# Nanobody substitutions against a DUF6894 domain-containing protein

The target is a DUF6894 domain-containing protein from Methylobacteriaceae.

Target sequence: MARYFFDVHDGSVHQFDDKGTEFDTLDEVREQAMRLLPDVARDQALHESGRNAYTVVVTDEDHHPVYSATLSLVGVWLIR

Starting nanobody, numbered sequentially along the chain: QLQLQESGPGLVKPSETLSLTCTVSGGSISGRAFAWGWIRQPPGKGLEWIGDIDHTGSTNYNPSLENRVTISVDTSKNQFSLKLSSVTAADTAVYYCARRFSPFKPSVHSAVRGQGTLVTVSS

Predicted structure:
Amino acid sequence: MARYFFDVHDGSVHQFDDKGTEFDTLDEVREQAMRLLPDVARDQALHESGRNAYTVVVTDEDHHPVYSATLSLVGVWLIR
Amino acid sequence: QLQLQESGPGLVKPSETLSLTCTVSGGSISGRAFAWGWIRQPPGKGLEWIGDIDHTGSTNYNPSLENRVTISVDTSKNQFSLKLSSVTAADTAVYYCARRFSPFKPSVHSAVRGQGTLVTVSS
Repeated sequence: MARYFFDVHDGSVHQFDDKGTEFDTLDEVREQAMRLLPDVARDQALHESGRNAYTVVVTDEDHHPVYSATLSLVGVWLIR
Repeated sequence: QLQLQESGPGLVKPSETLSLTCTVSGGSISGRAFAWGWIRQPPGKGLEWIGDIDHTGSTNYNPSLENRVTISVDTSKNQFSLKLSSVTAADTAVYYCARRFSPFKPSVHSAVRGQGTLVTVSS
């Protein structure tokens, strides 16, 4: 069991995690990150214009990154 | 862009209820990623987490304040509010509305905060 920190960058806002959460396995860490990103994107995407990218970076207690995921949403008008 | 804007009276009499509203723009308070809440900073002291509410209506209050605190949400206006009852001079502080990740523990240092509003409790 080890402690990991999840930082999310959503558009121009950065949400940091200074308390961290304990997990038994790295696969549980990956699953938590993968659950968080779609929820953040769903909550934010319709309120921002242009290109949207949401990145989570997970670090361990020694500040080493152990996992990262990015979700990008780009819409383009095709009408003339 | 996400913006959090506090509003409410800057002066409250002792024993009355402090009431503040946070208006959120550039994001939805009804989503499941975040919890929404309040932080305060008394003059010359550190930041204190007051409590928050998530998209299910579930509240999480600082135990030292929980008997006096009510946090509620109005999704139609994209607003959430704080009521702190039976105030004293000790409740004079800058009050910030805040956003945190719903599944994680509350922390004053990791929350996205508004600009803050001073509330003075005085006769």

All structures and binding outcomes here are computed predictions, and none is measured experimentally.

## 1. F104Q

Q: What does F104Q, in CDR3, do to the starting nanobody?

A: Predicted affinity falls. An aromatic ring gives way to a polar amide, but neither design can be placed reliably on the target, so contacts cannot explain the difference. The starting design remains the parent, the best so far, from which each candidate is made.

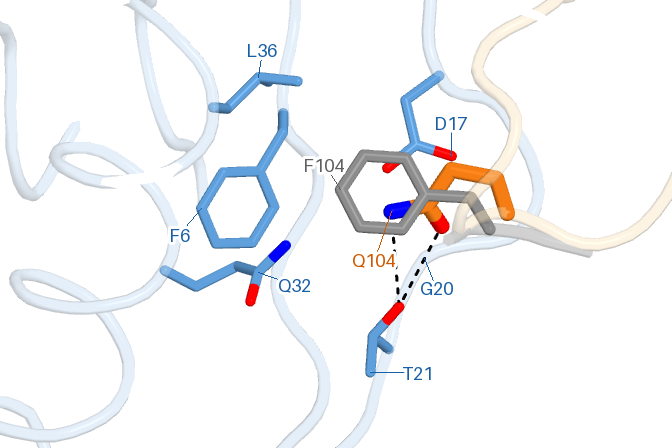
F104Q is shown with the old side chain gray, the new one orange, and target residues including F6, D17 and L36 blue. Each close-up shows one of several predicted models, with close polar atoms joined by dashes; some don't hold up in repeat predictions, and the text doesn't count them.

## 2. F101L

Q: How does the CDR3 substitution F101L fare?

A: Predicted affinity rises sharply. The parent has no dependable binding mode, whereas this candidate sets L101 against the target's strand residue V8, loop residue Q15 and helix residue L36. Leucine is still hydrophobic, and it probably fits a space that the larger, flat ring cannot. F101L is carried forward.

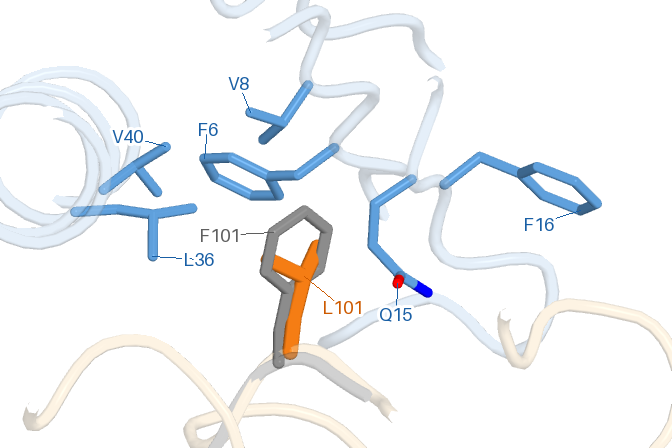
F101L is shown among target residues V8, Q15, L36 and V40.

## 3. F34G

Q: What follows from F34G in CDR1?

A: The predicted effect is strongly negative. The parent's F34 rests against V40 on a target helix, and with glycine the complex is no longer reliably modelled. Losing the ring likely removes hydrophobic contact and may also loosen the loop. F34 stays.

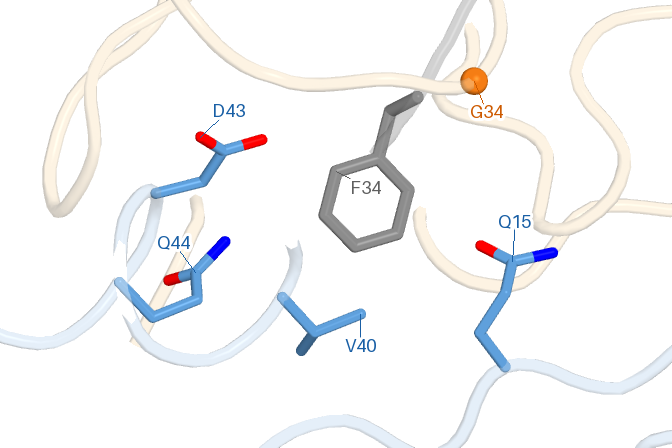
F34G is overlaid on the parent's pose beside target V40, D43 and Q44.

## 4. R32L and F104I

Q: What happens when R32L in CDR1 accompanies F104I in CDR3?

A: The pair is expected to reduce affinity greatly. In the parent, R32 meets the target's acidic D39, though near the like-charged R42, and F104 lies against target F6, D17, T21, Q32 and L36. The candidate's placement is uncertain. Loss of the charge, the broad ring or both could be responsible, and neither substitution is kept.

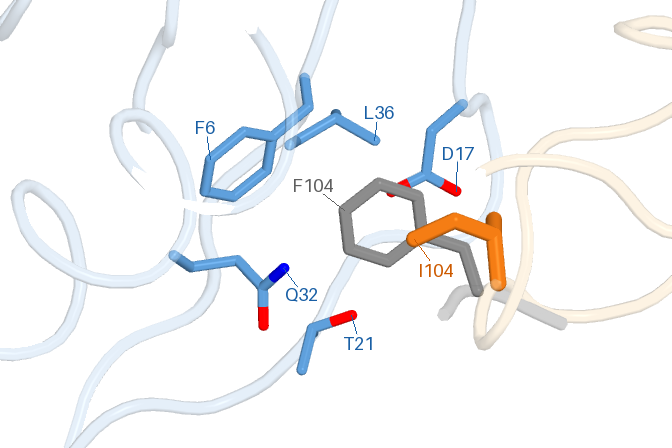
F104I is overlaid on the parent's pose with target F6, D17, T21, Q32 and L36.

## 5. G26R and R99W

Q: How do G26R in CDR1 and R99W in CDR3 fare together?

A: Predicted affinity rises. Binder G26 only grazes target Q44 and H47, whereas R26 lies against target A45 and forms a hydrogen bond with it, backbone to backbone. W99 trades arginine's hydrogen bond to target Q15 for packing against V13 and Q15.

Elsewhere, binder R32, F34 and P103 gain contact with target R42, D43 and Q32, respectively. Binder L2 leaves target V13, and F104 leaves target Q32 and L36. A closer fit to the target's loops may explain the gain, but neither substitution can be credited alone. Both are carried forward.

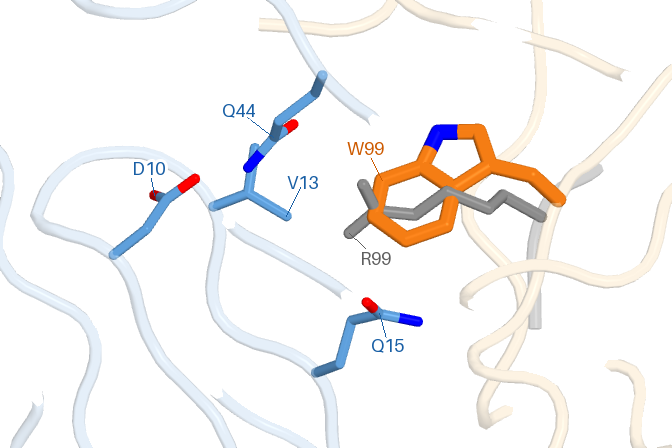
R99W is shown near target D10, V13, Q15 and Q44.

## 6. S107A

Q: What is the effect of S107A in CDR3?

A: Predicted affinity falls steeply. S107 forms a hydrogen bond with target D18 and sits against K19 in the same target loop. Alanine lacks only the hydroxyl, yet the candidate has no reliable placement, which suggests that this bond helps anchor CDR3. The parent is unchanged.

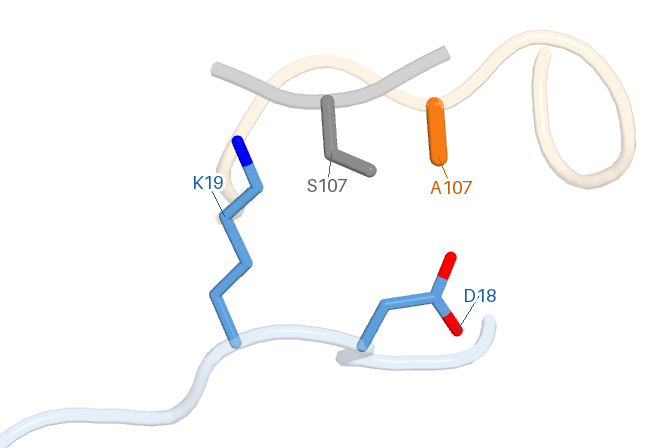
S107A is shown beside target D18 and K19.

## 7. R26L and L101A

Q: What comes of combining R26L in CDR1 with L101A in CDR3?

A: A large drop in affinity is predicted. The parent's R26 engages target A45, and its L101 nestles among target V8, Q15 and L36. The candidate yields no trustworthy complex. Alanine may be too short to fill leucine's space, although R26L could also contribute. Both are set aside.

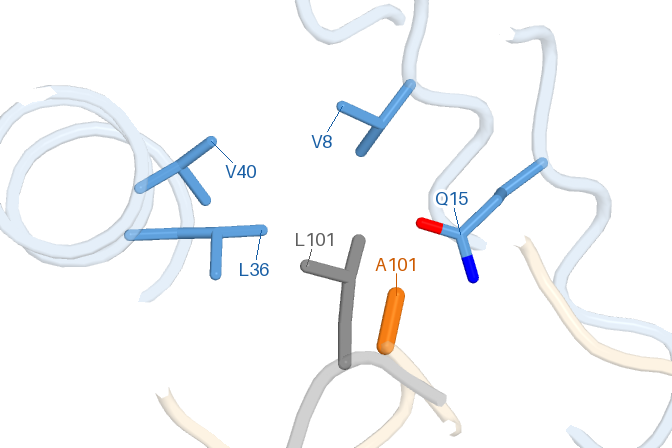
L101A is overlaid on the parent's pose among target V8, Q15, L36 and V40.

## 8. R32G

Q: How does R32G in CDR1 compare with the parent?

A: It is expected to reduce affinity. Glycine keeps the backbone hydrogen bond to target D43 but loses arginine's salt bridge to target D39 and its packing against D39 and R42. Those interactions appear to outweigh any repulsion between the binder's and the target's arginines. R32 is retained.

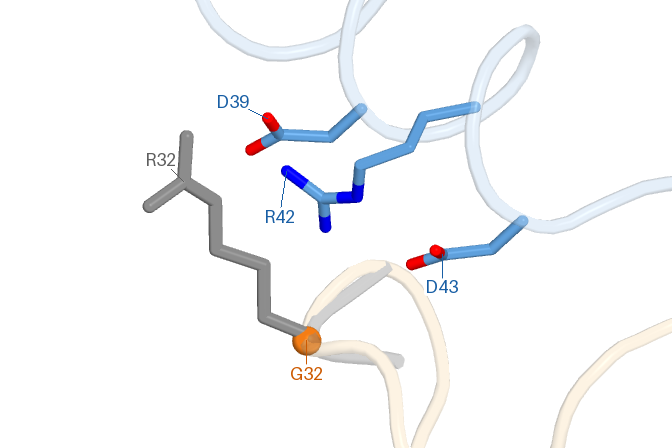
R32G is shown with target D39, R42 and D43.

## 9. S28D and S110K

Q: What do S28D in CDR1 and S110K in CDR3 do together?

A: Their predicted effect is strongly negative. D28 preserves serine's main-chain hydrogen bond with target D43. K110 loses the backbone hydrogen bond to target Q15 and only skims Q15 and F16. Binder P103 also parts from target Q32, and S107 from target K19. Lysine's length may displace CDR3, or the new aspartate may be repelled by D43. The parent keeps both serines.

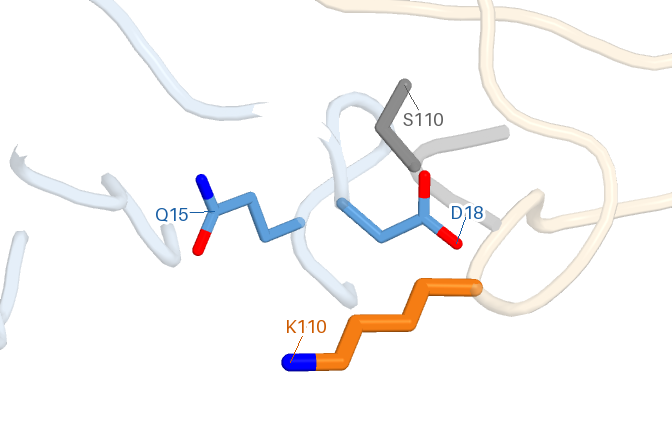
S110K is shown near target Q15 and D18, with the parent overlaid on the candidate's pose.

## 10. R26G and P106D

Q: What results from R26G in CDR1 plus P106D in CDR3?

A: Predicted affinity falls a long way, and the binding mode becomes uncertain. In the parent, R26 contacts target A45, while P106 only brushes target K19. Glycine may weaken the hold on A45. Replacing proline could also relax CDR3 and bring an acid near target D17 and D18. These causes cannot be separated, and neither substitution is kept.

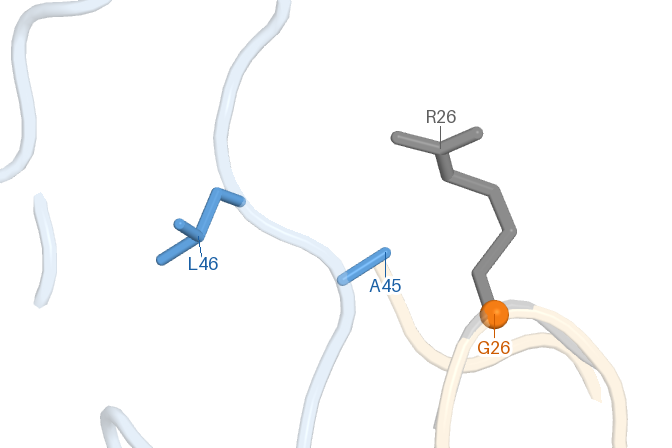
R26G is overlaid on the parent's pose beside target A45 and L46.

## 11. P103I

Q: What does P103I in CDR3 do?

A: It is expected to enhance affinity. Isoleucine keeps proline's contacts with the target's helix residues Q32 and L36 and also reaches its strand residue F6. Binder F104 gains target F16, while S110 exchanges its bond with target Q15 for hydrogen bonds to the backbone of F16 and D18. The branched side chain plausibly fills the space between helix and strand more fully. P103I joins the parent.

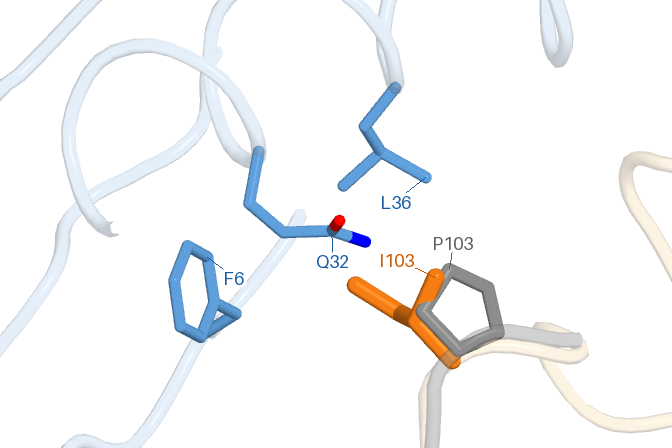
P103I is shown among target F6, Q32 and L36.

## 12. F34I

Q: How does the candidate with F34I in CDR1 fare?

A: Predicted affinity falls sharply. In this parent, F34 lies against target D43 and Q44, but isoleucine hardly reaches D43. Binder R26 and R32 lose their packing against target A45 and D39, and S28 loses its backbone bond with target D43. Taken with F34G, this suggests that the ring supports much of CDR1 and that hydrophobicity alone is insufficient. F34 stays.

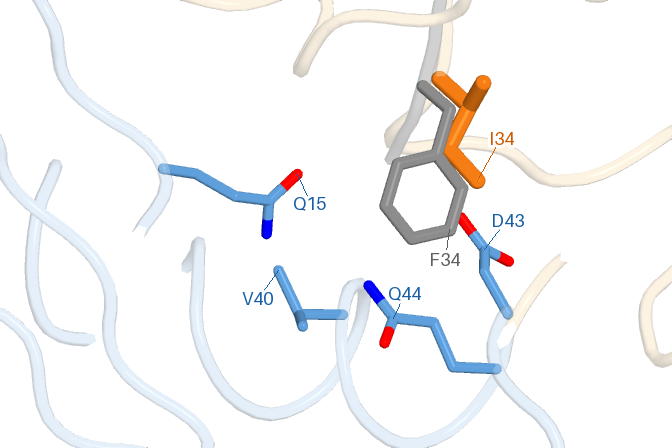
F34I is shown with target Q15, V40, D43 and Q44.

## 13. G31K

Q: What happens with G31K in CDR1?

A: The predicted effect is large and negative. G31 makes only glancing contact with target D43, and the lysine candidate cannot be placed with confidence. Although a positive charge might suit that acid, the loop may need glycine's small size or unusual backbone angles. The parent stands.

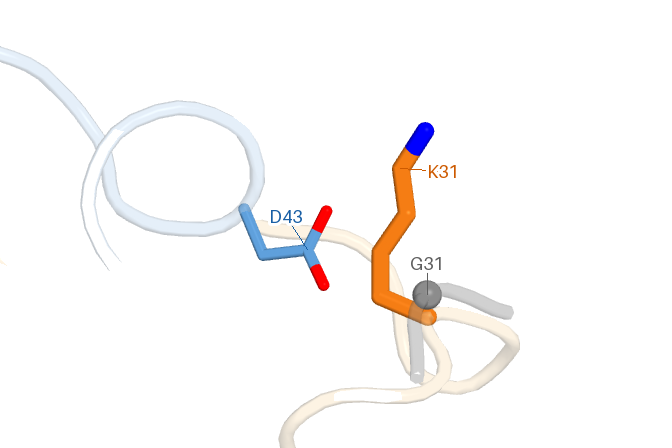
G31K is shown next to target D43.

## 14. G31T

Q: What about G31T at the same position?

A: This too is expected to reduce affinity greatly, again with no dependable complex. Glycine's faint contact with target D43 does not explain the loss. Because threonine is neutral and shorter than lysine, a need for glycine's compactness or flexibility seems likelier than a charge effect. G31 is retained.

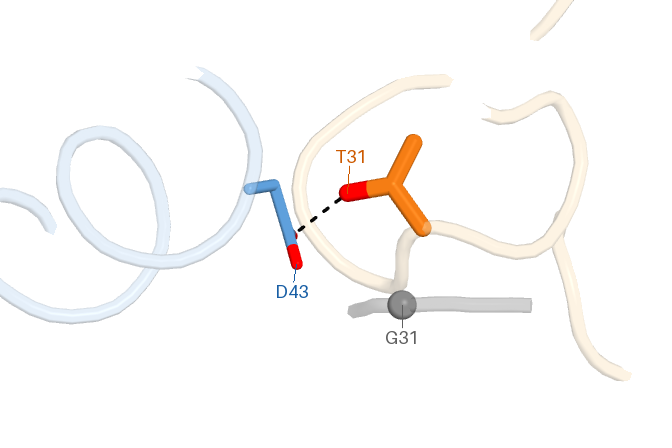
G31T is shown next to target D43.

## 15. H109S

Q: What is the outcome of H109S in CDR3?

A: Predicted affinity is essentially unchanged. Histidine touches target F16 and D18, while serine keeps only D18. Binder S110 also loses its hydrogen bonds to the backbone of those target residues. These interactions may add little, though the contacts do not show why. With no clear gain, the parent keeps H109.

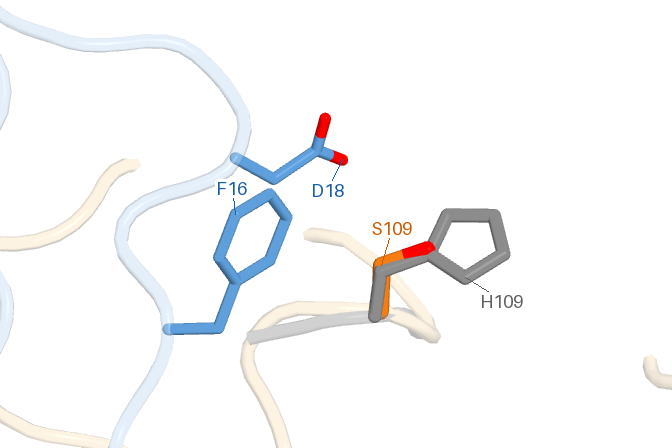
H109S is shown beside target F16 and D18.

## 16. A33Y

Q: How does A33Y in CDR1 affect the design?

A: Predicted affinity falls steeply. A33 tucks against the target's helix at D39, V40 and D43, and its backbone forms a hydrogen bond to D43. With tyrosine, no reliable arrangement emerges, probably because the ring cannot fit where a methyl group sits. The substitution is not kept.

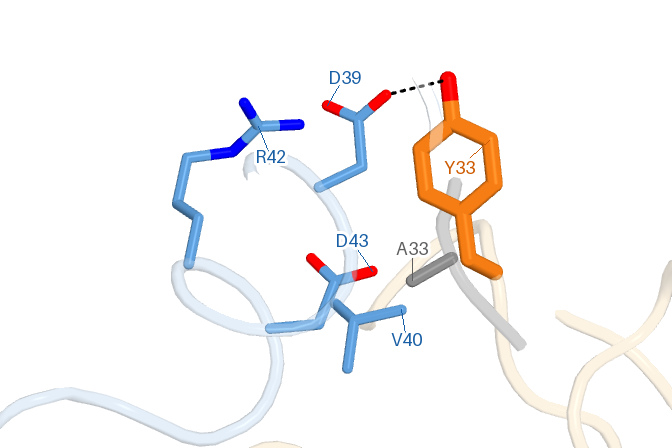
A33Y is shown with target D39, V40, R42 and D43.

## What this target wants from a binder

The best design overall is candidate 11, which carries G26R, R99W, F101L and P103I. Its predicted affinity is far above that of the start, and its interface is modelled with confidence.

Its sequence is: QLQLQESGPGLVKPSETLSLTCTVSRGSISGRAFAWGWIRQPPGKGLEWIGDIDHTGSTNYNPSLENRVTISVDTSKNQFSLKLSSVTAADTAVYYCAWRLSIFKPSVHSAVRGQGTLVTVSS

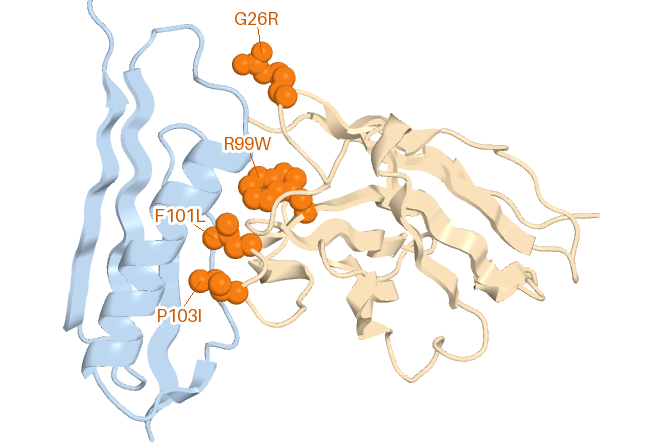
The whole complex is shown with the target pale blue, the binder pale orange, and side chains that differ from the start as orange spheres.

In CDR3, the predictions favor medium-sized aliphatic side chains between the target's helix and strand: leucine at 101 against target V8 and L36, and isoleucine at 103 against target F6, Q32 and L36. Along the target's loop, they favor the hydroxyl of binder S107 for target D18 and, less certainly, an aromatic ring at 104. Position 109 accepts histidine or serine.

In CDR1, they favor a close fit to the target's acidic helix: glycine at 31, arginine at 32 to pair with target D39, a small residue at 33 and phenylalanine at 34. Binder R26 and W99 are favored as a pair, with their separate contributions unknown.

The predictions argue against enlarging binder positions 31 and 33, placing phenylalanine at 101, or removing the side chain at 32, the ring at 34 or the hydroxyl at 107. New charges at 28, 106 and 110 also warrant caution, though each appears only alongside another substitution.